# Fitting a helical minibinder to a plasmid mobilization protein

How can a small protein cover a long, largely oily surface that is interrupted by polar side chains? Nonpolar groups gain from being buried together, but only if their shapes match, while polar groups need water or a hydrogen-bonding partner. That was the problem posed by a mostly helical site on a plasmid mobilization protein from Ruminococcus sp.

Target sequence: MGENTRTIQLHFYVTEKENEIIKERMKQTEIINLSHYLRKMAISGEIFHLDMTDIKNVSRLLNSCSNNLNQYVRLAHETGSIYETDIEDLNERLTEVAKQFKVILKGFVKLMSMADDN

The starting binder had 92 residues and faced the site with two helices.

Starting binder: MPRRRRDDRDDREEREERRRRRERLREILNILFAIFQLIDEMQDGVKLAIRLRRDGGPSPEEYEALLKKFQSIKDKAKKIDKKVDDFEEKNQ

A model of the two together, with the target as the first chain:
């Protein structure tokens, strides 16, 4: 027997609704073979290991932005020299971070509704 | 009825795992909503700072209020960062 030969068979039952969901999700991929799809999802997929990297990066960027905002206000109070353009540049950066975070939040809310259906 | 007992135990273990998964998801969702609210507060603070400068200020009182607002935002950002780290450590 070669190491790459598939000799083990797995069996499990699904409801009709579960079967419809599986088929619909498979249609959203380029994978046509059901066994291949299930192997890929089981081997490469995450059951519930959230990738916290993006969330941590957003949190740390927000901490950096909050520190910069405090520094700009303190300097403006002490010197009268902070220009409106510096604050506007920070506002633009914060708006971009907010857009990226909204994408993350929308994806997570969708994941939550899928978990609650079980 | 050994087979029936084994099936009942497997069903209980599956329900408990689903419950634990839901609790973890709800905990991180609360963190994500806290981040969303903080971003909104930061955007409000920046808009206030811009408006006060355009209106010929800030006065000393307005600077003090703005500093207090951004200090509160900074404190919240630090607390959220800690919650994210604690969640990740707890769910390793």
């Amino acid at each position: 027997m070669g190491e790459n030969t598939r000799t083990i068979q797995l069996h499990f039952y699904v409801t009709e609704k579960e079967n419809e969901i599986i088929k619909e999700r498979m249609k959203q991929t380029e994978i046509i073979n059901l066994s291949h799809y299930l192997r890929k999802m089981a081997i490469s997929g995450e059951i519930f290991h959230l990738d916290m990297t993006d969330i941590k990066n957003v949190s740390r960027l927000l901490n950096s932005c909050s520190n910069n905002l405090n520094q700009y206000v303190r300097l403006a109070h002490e010197t009268g020299s902070i220009y409106e353009t510096d604050i506007e540049d920070l506002n633009e950066r914060l708006t971009e971070v907010a857009k990226q975070f909204k994408v993350i939040l929308k994806g997570f809310v969708k994941l939550m509704s899928m978990a609650d259906d079980n | 009825m050994p087979r029936r007992r084994r099936d009942d135990r497997d069903d209980r273990e599956e329900r408990e795992e689903r419950r634990r998964r839901r609790e973890r998801l709800r905990e991180i969702l609360n963190i994500l909503f806290a981040i969303f609210q903080l971003i909104d507060e930061m955007q409000d603070g920046v808009k206030l700072a811009i408006r006060l400068r355009r209106d010929g200020g800030p006065s000393p009182e307005e600077y003090e209020a703005l500093l207090k607002k951004f200090q509160s935002i900074k404190d919240k950002a630090k607390k959220i960062d800690k919650k994210v780290d604690d969640f990740e450590e707890k769910n390793q």

All structures and binding changes here were computed, and none was measured in a laboratory. Each trial made one or two replacements in the parent, the best design up to that point.

## 1. Binder position 77

Changing alanine 77 to glycine had a negative predicted effect, and the parent was kept. In the second helix, Ala77 had rested against the target's Asn63 and formed a backbone hydrogen bond with it. Glycine hardly reached that residue, and contacts with the target's Leu62 and Ile55 disappeared elsewhere. Alanine's methyl group probably both filled a small space and steadied the helix.

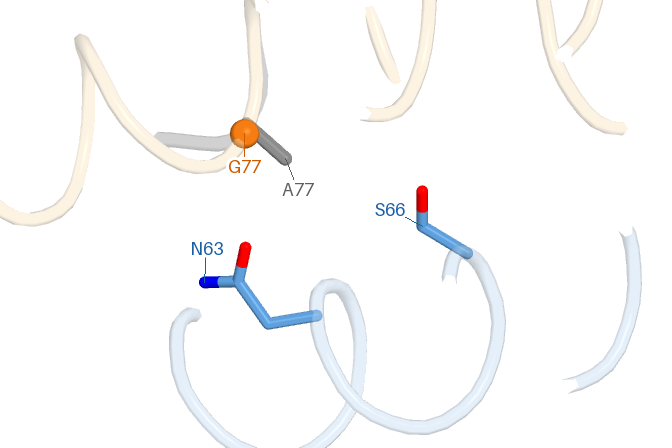
Alanine 77 to glycine beside the target's Asn63 and Ser66, with the old side chain in gray, the new in orange and target residues in blue. These views use one predicted model apiece and draw its polar contacts as dashes; a bond that most other predictions lack is treated as absent in the text.

## 2. Binder positions 63 and 70

Tyrosine 63 to threonine, with phenylalanine 70 to asparagine, was predicted to destabilize the complex severely, so neither was retained. The binder's Tyr63 had lain against the target's Ala76 and His77, and Phe70 against its Leu69 and Val73. The variant could not be placed reliably. Exchanging two broad rings for small polar groups plausibly removed too much buried surface, though their shares could not be separated.

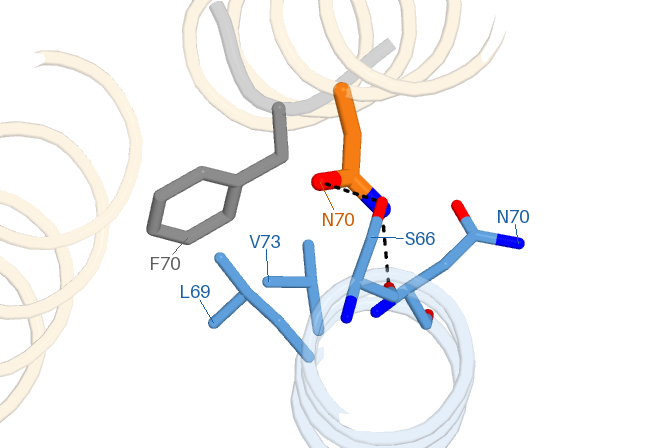
Phenylalanine 70 to asparagine near the target's Ser66, Leu69, Asn70 and Val73.

## 3. Binder positions 29 and 39

For leucine 29 to valine and isoleucine 39 to valine, the predicted effect was strongly negative, and the parent stayed. Both sat in the first helix, where Leu29 had met the target's Phe108 and Met112, and Ile39 its Leu62, Ala98 and Phe101. No dependable binding arrangement emerged. Valine is still nonpolar but has one carbon fewer, so either replacement may have left a gap.

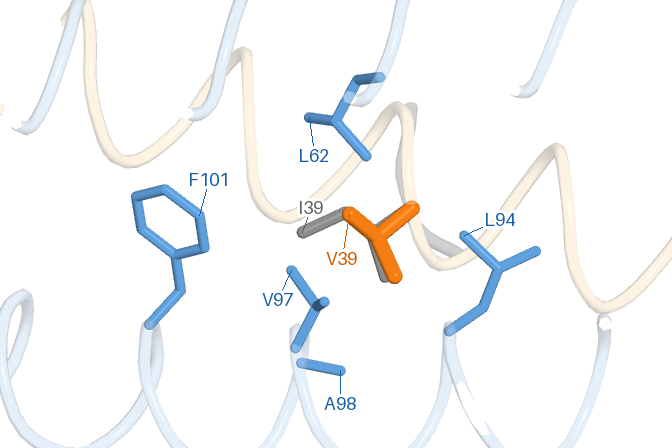
Isoleucine 39 to valine among the target's Leu62, Ala98 and Phe101.

## 4. Binder position 28

Isoleucine 28 to leucine was predicted to be neutral and was not carried forward. Like isoleucine, leucine nestled against the target's Leu50, Ile55 and Phe108, although it lost Met52. This pocket apparently tolerated a shift in branching when size and oiliness were preserved.

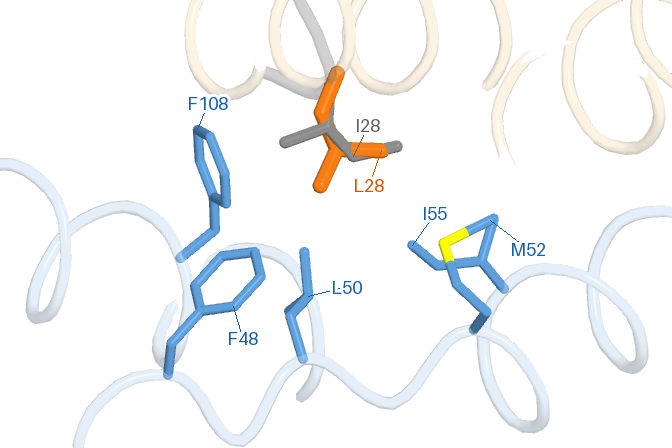
Isoleucine 28 to leucine with the target's Leu50, Met52, Ile55 and Phe108.

## 5. Binder positions 28 and 32

Isoleucine 28 to phenylalanine, together with leucine 32 to isoleucine, had a large negative predicted effect and was discarded. The two residues lay one helical turn apart and had shared the target's Ile55 and Phe108, with Leu32 also reaching Phe101 and Leu105. The variant's position on the target was uncertain. A rigid ring may have crowded the pocket, or branching nearer the backbone may have spoiled the fit at 32.

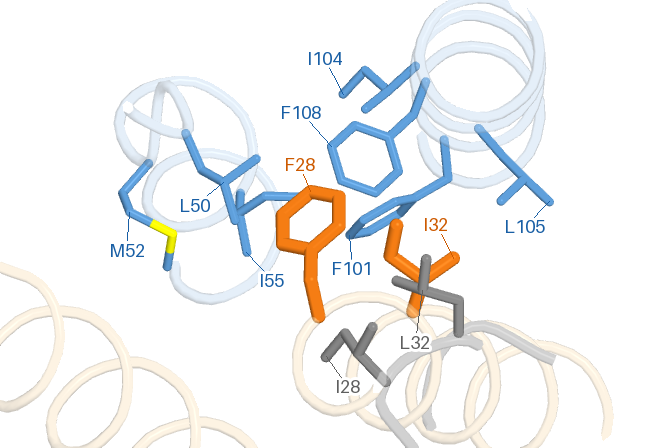
Isoleucine 28 to phenylalanine and leucine 32 to isoleucine near the target's Ile55, Phe101, Leu105 and Phe108.

## 6. Binder positions 21 and 54

Arginine 21 to alanine and arginine 54 to tyrosine were together predicted to destabilize the complex greatly, leaving the parent in place. The binder's Arg21 had leaned on the target's Phe48, while Arg54 had no consistent partner. No trustworthy complex was obtained, and those sparse contacts did not explain so large a loss.

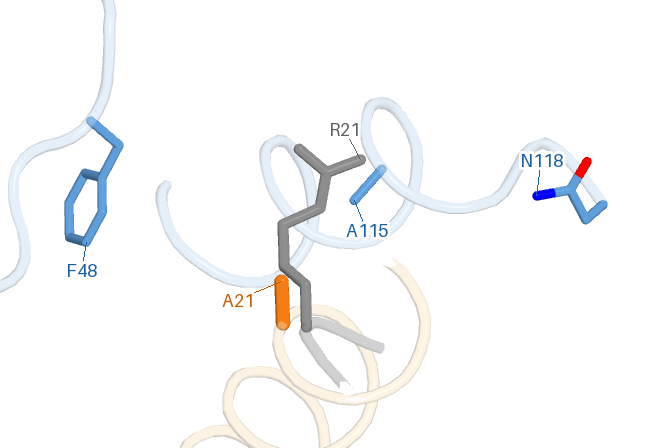
Arginine 21 to alanine near the target's Phe48, Ala115 and Asn118.

## 7. Binder positions 29 and 77

With leucine 29 to proline and alanine 77 to glycine, the predicted effect was sharply negative, and both were dropped. The originals had touched the target's Phe108 and Met112, and its Asn63, respectively, but the variant had no well-defined placement. Glycine alone had cost less, which implicated the added proline. Lacking a backbone amide hydrogen, proline probably disrupted the first helix as well as removing leucine's reach.

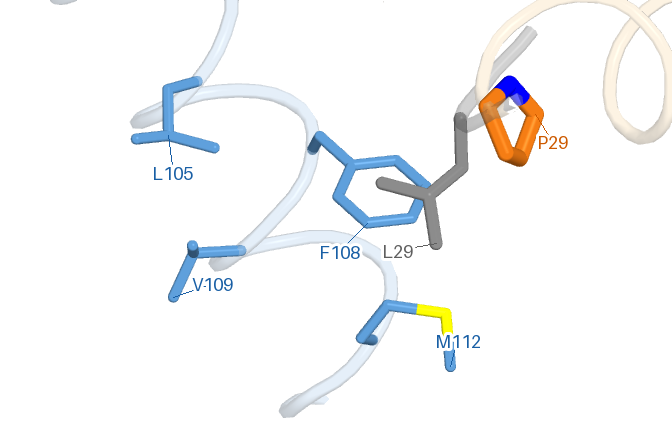
Leucine 29 to proline facing the target's Leu105, Phe108 and Met112.

## 8. Binder position 35

Isoleucine 35 to methionine was predicted to stabilize the complex, and this variant became the parent. From the middle of the first helix, isoleucine had touched only the target's Phe101. Methionine kept that contact and extended to Val58, Ser59 and Leu62. Elsewhere, the binder's Met42 gained the target's Leu69 and its Lys74 gained Asn70, while its Ile28 lost Met52. The long, flexible side chain seemed to fill space that isoleucine could not reach.

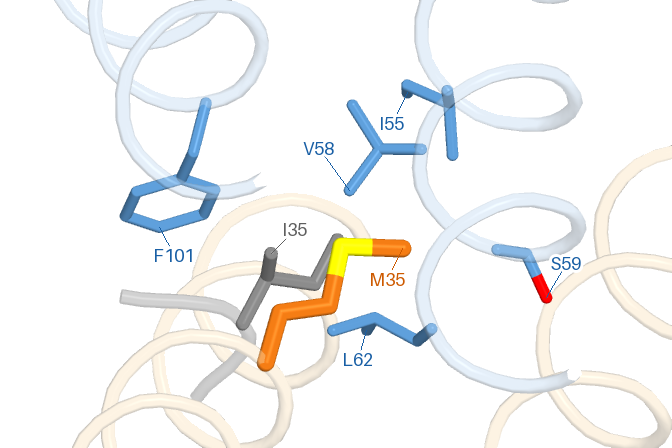
Isoleucine 35 to methionine among the target's Val58, Ser59, Leu62 and Phe101.

## 9. Binder positions 36 and 63

Phenylalanine 36 to isoleucine, paired with tyrosine 63 to phenylalanine, left predicted stability essentially unchanged, so the parent remained. The binder's residue 36 still met the target's Phe101. The ring at 63 stayed against the target's Ala76 and His77 and added Ile82. In this combination, neither the ring at 36 nor the hydroxyl at 63 appeared essential.

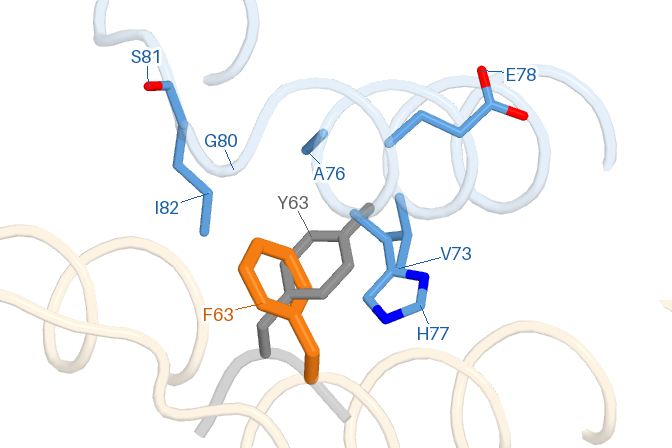
Tyrosine 63 to phenylalanine beside the target's Ala76, His77 and Ile82.

## 10. Binder positions 14 and 73

The predicted effect of glutamate 14 to tryptophan and isoleucine 73 to leucine was neutral, and neither was adopted. Early in the first helix, Glu14 had no regular partner, and tryptophan merely grazed the target's Gln28. Both versions of residue 73 only brushed the target's Ser66. A large nonpolar group presumably offered little without a surface to bury it against.

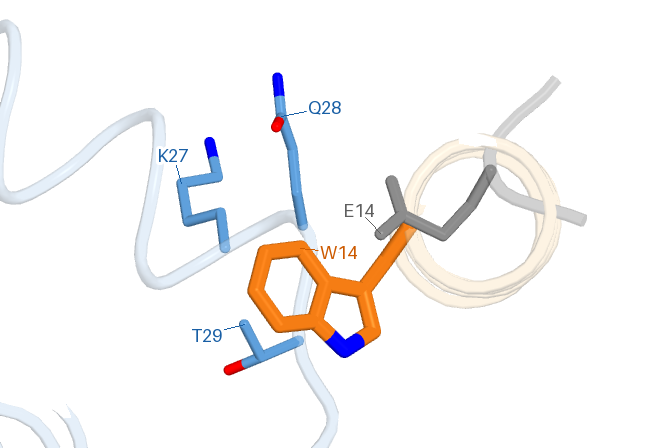
Glutamate 14 to tryptophan near the target's Lys27, Gln28 and Thr29.

## 11. Binder position 21

Arginine 21 to leucine made no clear difference to predicted stability and was set aside. In this parent, arginine had only skimmed the target's Glu30, whereas leucine settled against Phe48. That pairing was chemically sensible, but perhaps lay too near the edge of the site to matter.

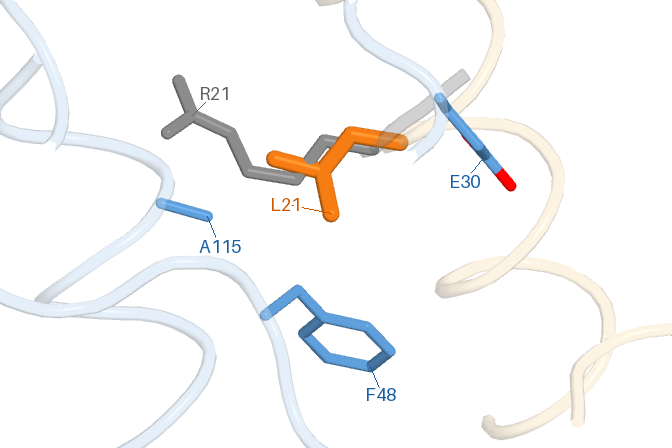
Arginine 21 to leucine near the target's Glu30 and Phe48, with the old binder superimposed on the new pose.

## 12. Binder positions 36 and 51

Phenylalanine 36 to glutamine, with arginine 51 to lysine, had a positive predicted effect, and both passed into the new parent. Glutamine preserved the contact with the target's Phe101, while neither residue at 51 engaged the target consistently. Farther away, the binder's Gln71 gained a hydrogen bond to the target's Arg74, and the binder's Lys74 was no longer close to that like charge. Those shifts had also accompanied the neutral ninth trial, so the contacts did not readily explain the gain or assign it to either replacement.

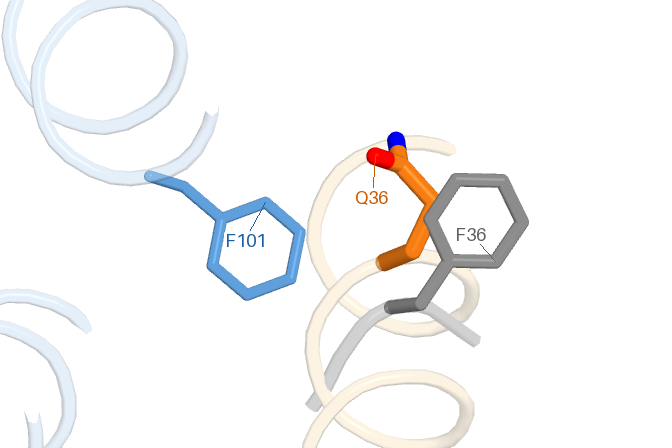
Phenylalanine 36 to glutamine beside the target's Phe101.

## 13. Binder positions 38 and 53

Leucine 38 to asparagine and arginine 53 to asparagine had a neutral predicted effect, and the parent was unchanged. Leu38 had pressed on the target's Leu62. Arg53 had lain against the target's Ile82 and Glu84, hydrogen bonding to the backbone of Ile82. Both asparagines made only glancing contacts, suggesting that these interactions contributed little overall.

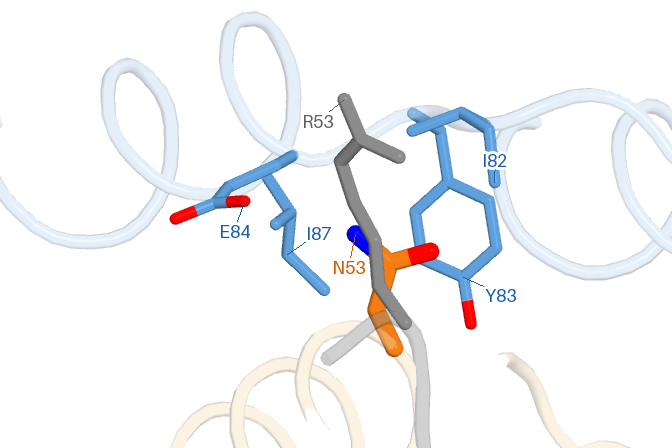
Arginine 53 to asparagine near the target's Ile82, Tyr83 and Glu84.

## 14. Binder position 39

Isoleucine 39 to glutamate was predicted to destabilize the complex and was rejected. Isoleucine had fitted among the target's Leu62, Ala98 and Phe101, but glutamate came only fleetingly near Leu94, Val97 and Ala98. The binder's nearby Gln43 and Val46 lost contacts too. Removing a carboxylate from water is costly, and this nonpolar pocket probably offered nothing in return.

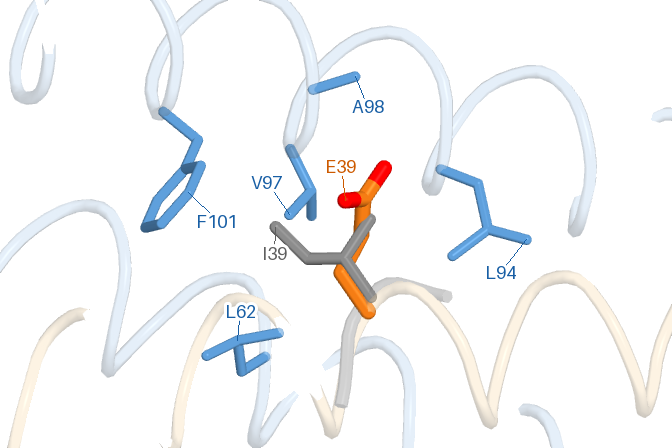
Isoleucine 39 to glutamate among the target's Leu62, Leu94, Val97, Ala98 and Phe101.

## 15. Binder position 46

For valine 46 to isoleucine, the predicted effect was positive, making this the next parent. Both side chains, late in the first helix, met the target's Leu69 and Asn91. With no new partner to account for the gain, the extra carbon may simply have filled the existing space more snugly.

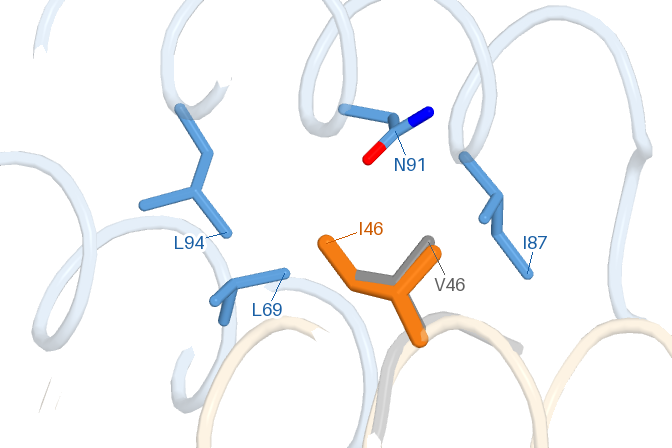
Valine 46 to isoleucine beside the target's Leu69 and Asn91.

## 16. Binder positions 53 and 63

Arginine 53 to asparagine, combined with tyrosine 63 to tryptophan, was predicted to stabilize the complex, and both were kept. Asparagine still touched the target's Ile82 but lost arginine's hydrogen bond to its backbone. Tryptophan gave up tyrosine's hydrogen bonds to the backbone of the target's Ala76 and Ser81, yet covered Ala76, His77 and Ile82 and newly reached Gly80. Broader coverage of this helix end and loop may have outweighed the lost bonds, although neither replacement was tested alone.

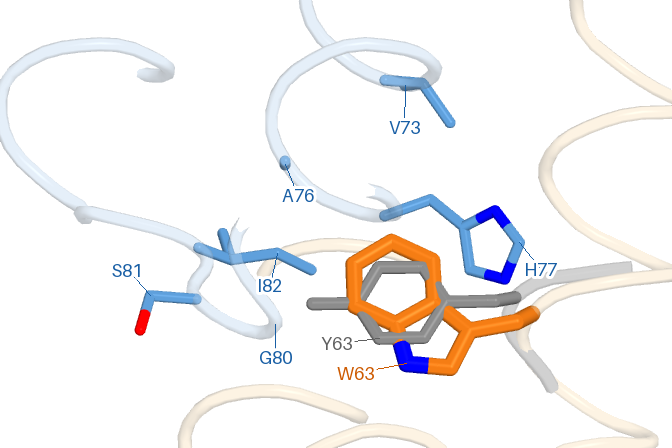
Tyrosine 63 to tryptophan against the target's Ala76, His77, Gly80 and Ile82.

## What the predictions favored

The last variant was the best overall, with a confidently modelled interface and much better predicted binding than the starting design. It carried six replacements, giving Met35, Gln36, Ile46, Lys51, Asn53 and Trp63.

Final binder: MPRRRRDDRDDREEREERRRRRERLREILNILFAMQQLIDEMQDGIKLAIKLNRDGGPSPEEWEALLKKFQSIKDKAKKIDKKVDDFEEKNQ

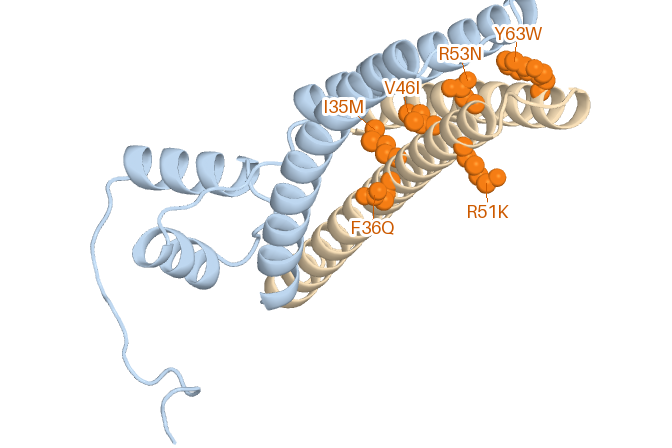
The final complex, with the target in pale blue, the binder in pale orange and side chains that differ from the start as orange spheres.

The predictions favored a well-fitted nonpolar stripe along the binder's first helix. Leu25, Ile28, Leu29 and Leu32 surrounded the target's Phe108, with leucine also acceptable at 28. A flexible methionine at 35 and isoleucine at 39 spanned the target's Leu62 and Phe101, and Met42 and Ile46 continued the stripe to its Leu69. Binder position 36 did not need a ring.

On the second helix, the favored design had a broad aromatic group at 63, phenylalanine at 70 against the target's Leu69 and Val73, and alanine at 77 against its Asn63. The binder's Asp81 and Glu88 supplied polar partners for the target's Ser59 and Lys56, though neither was varied.

The predictions argued against a charge at binder position 39, glycine at 77 and proline within the first helix. Paired replacements that shrank or reshaped core side chains also fared poorly, and added oiliness at the margins brought no clear gain. What this target appeared to want was close nonpolar packing from two intact helices.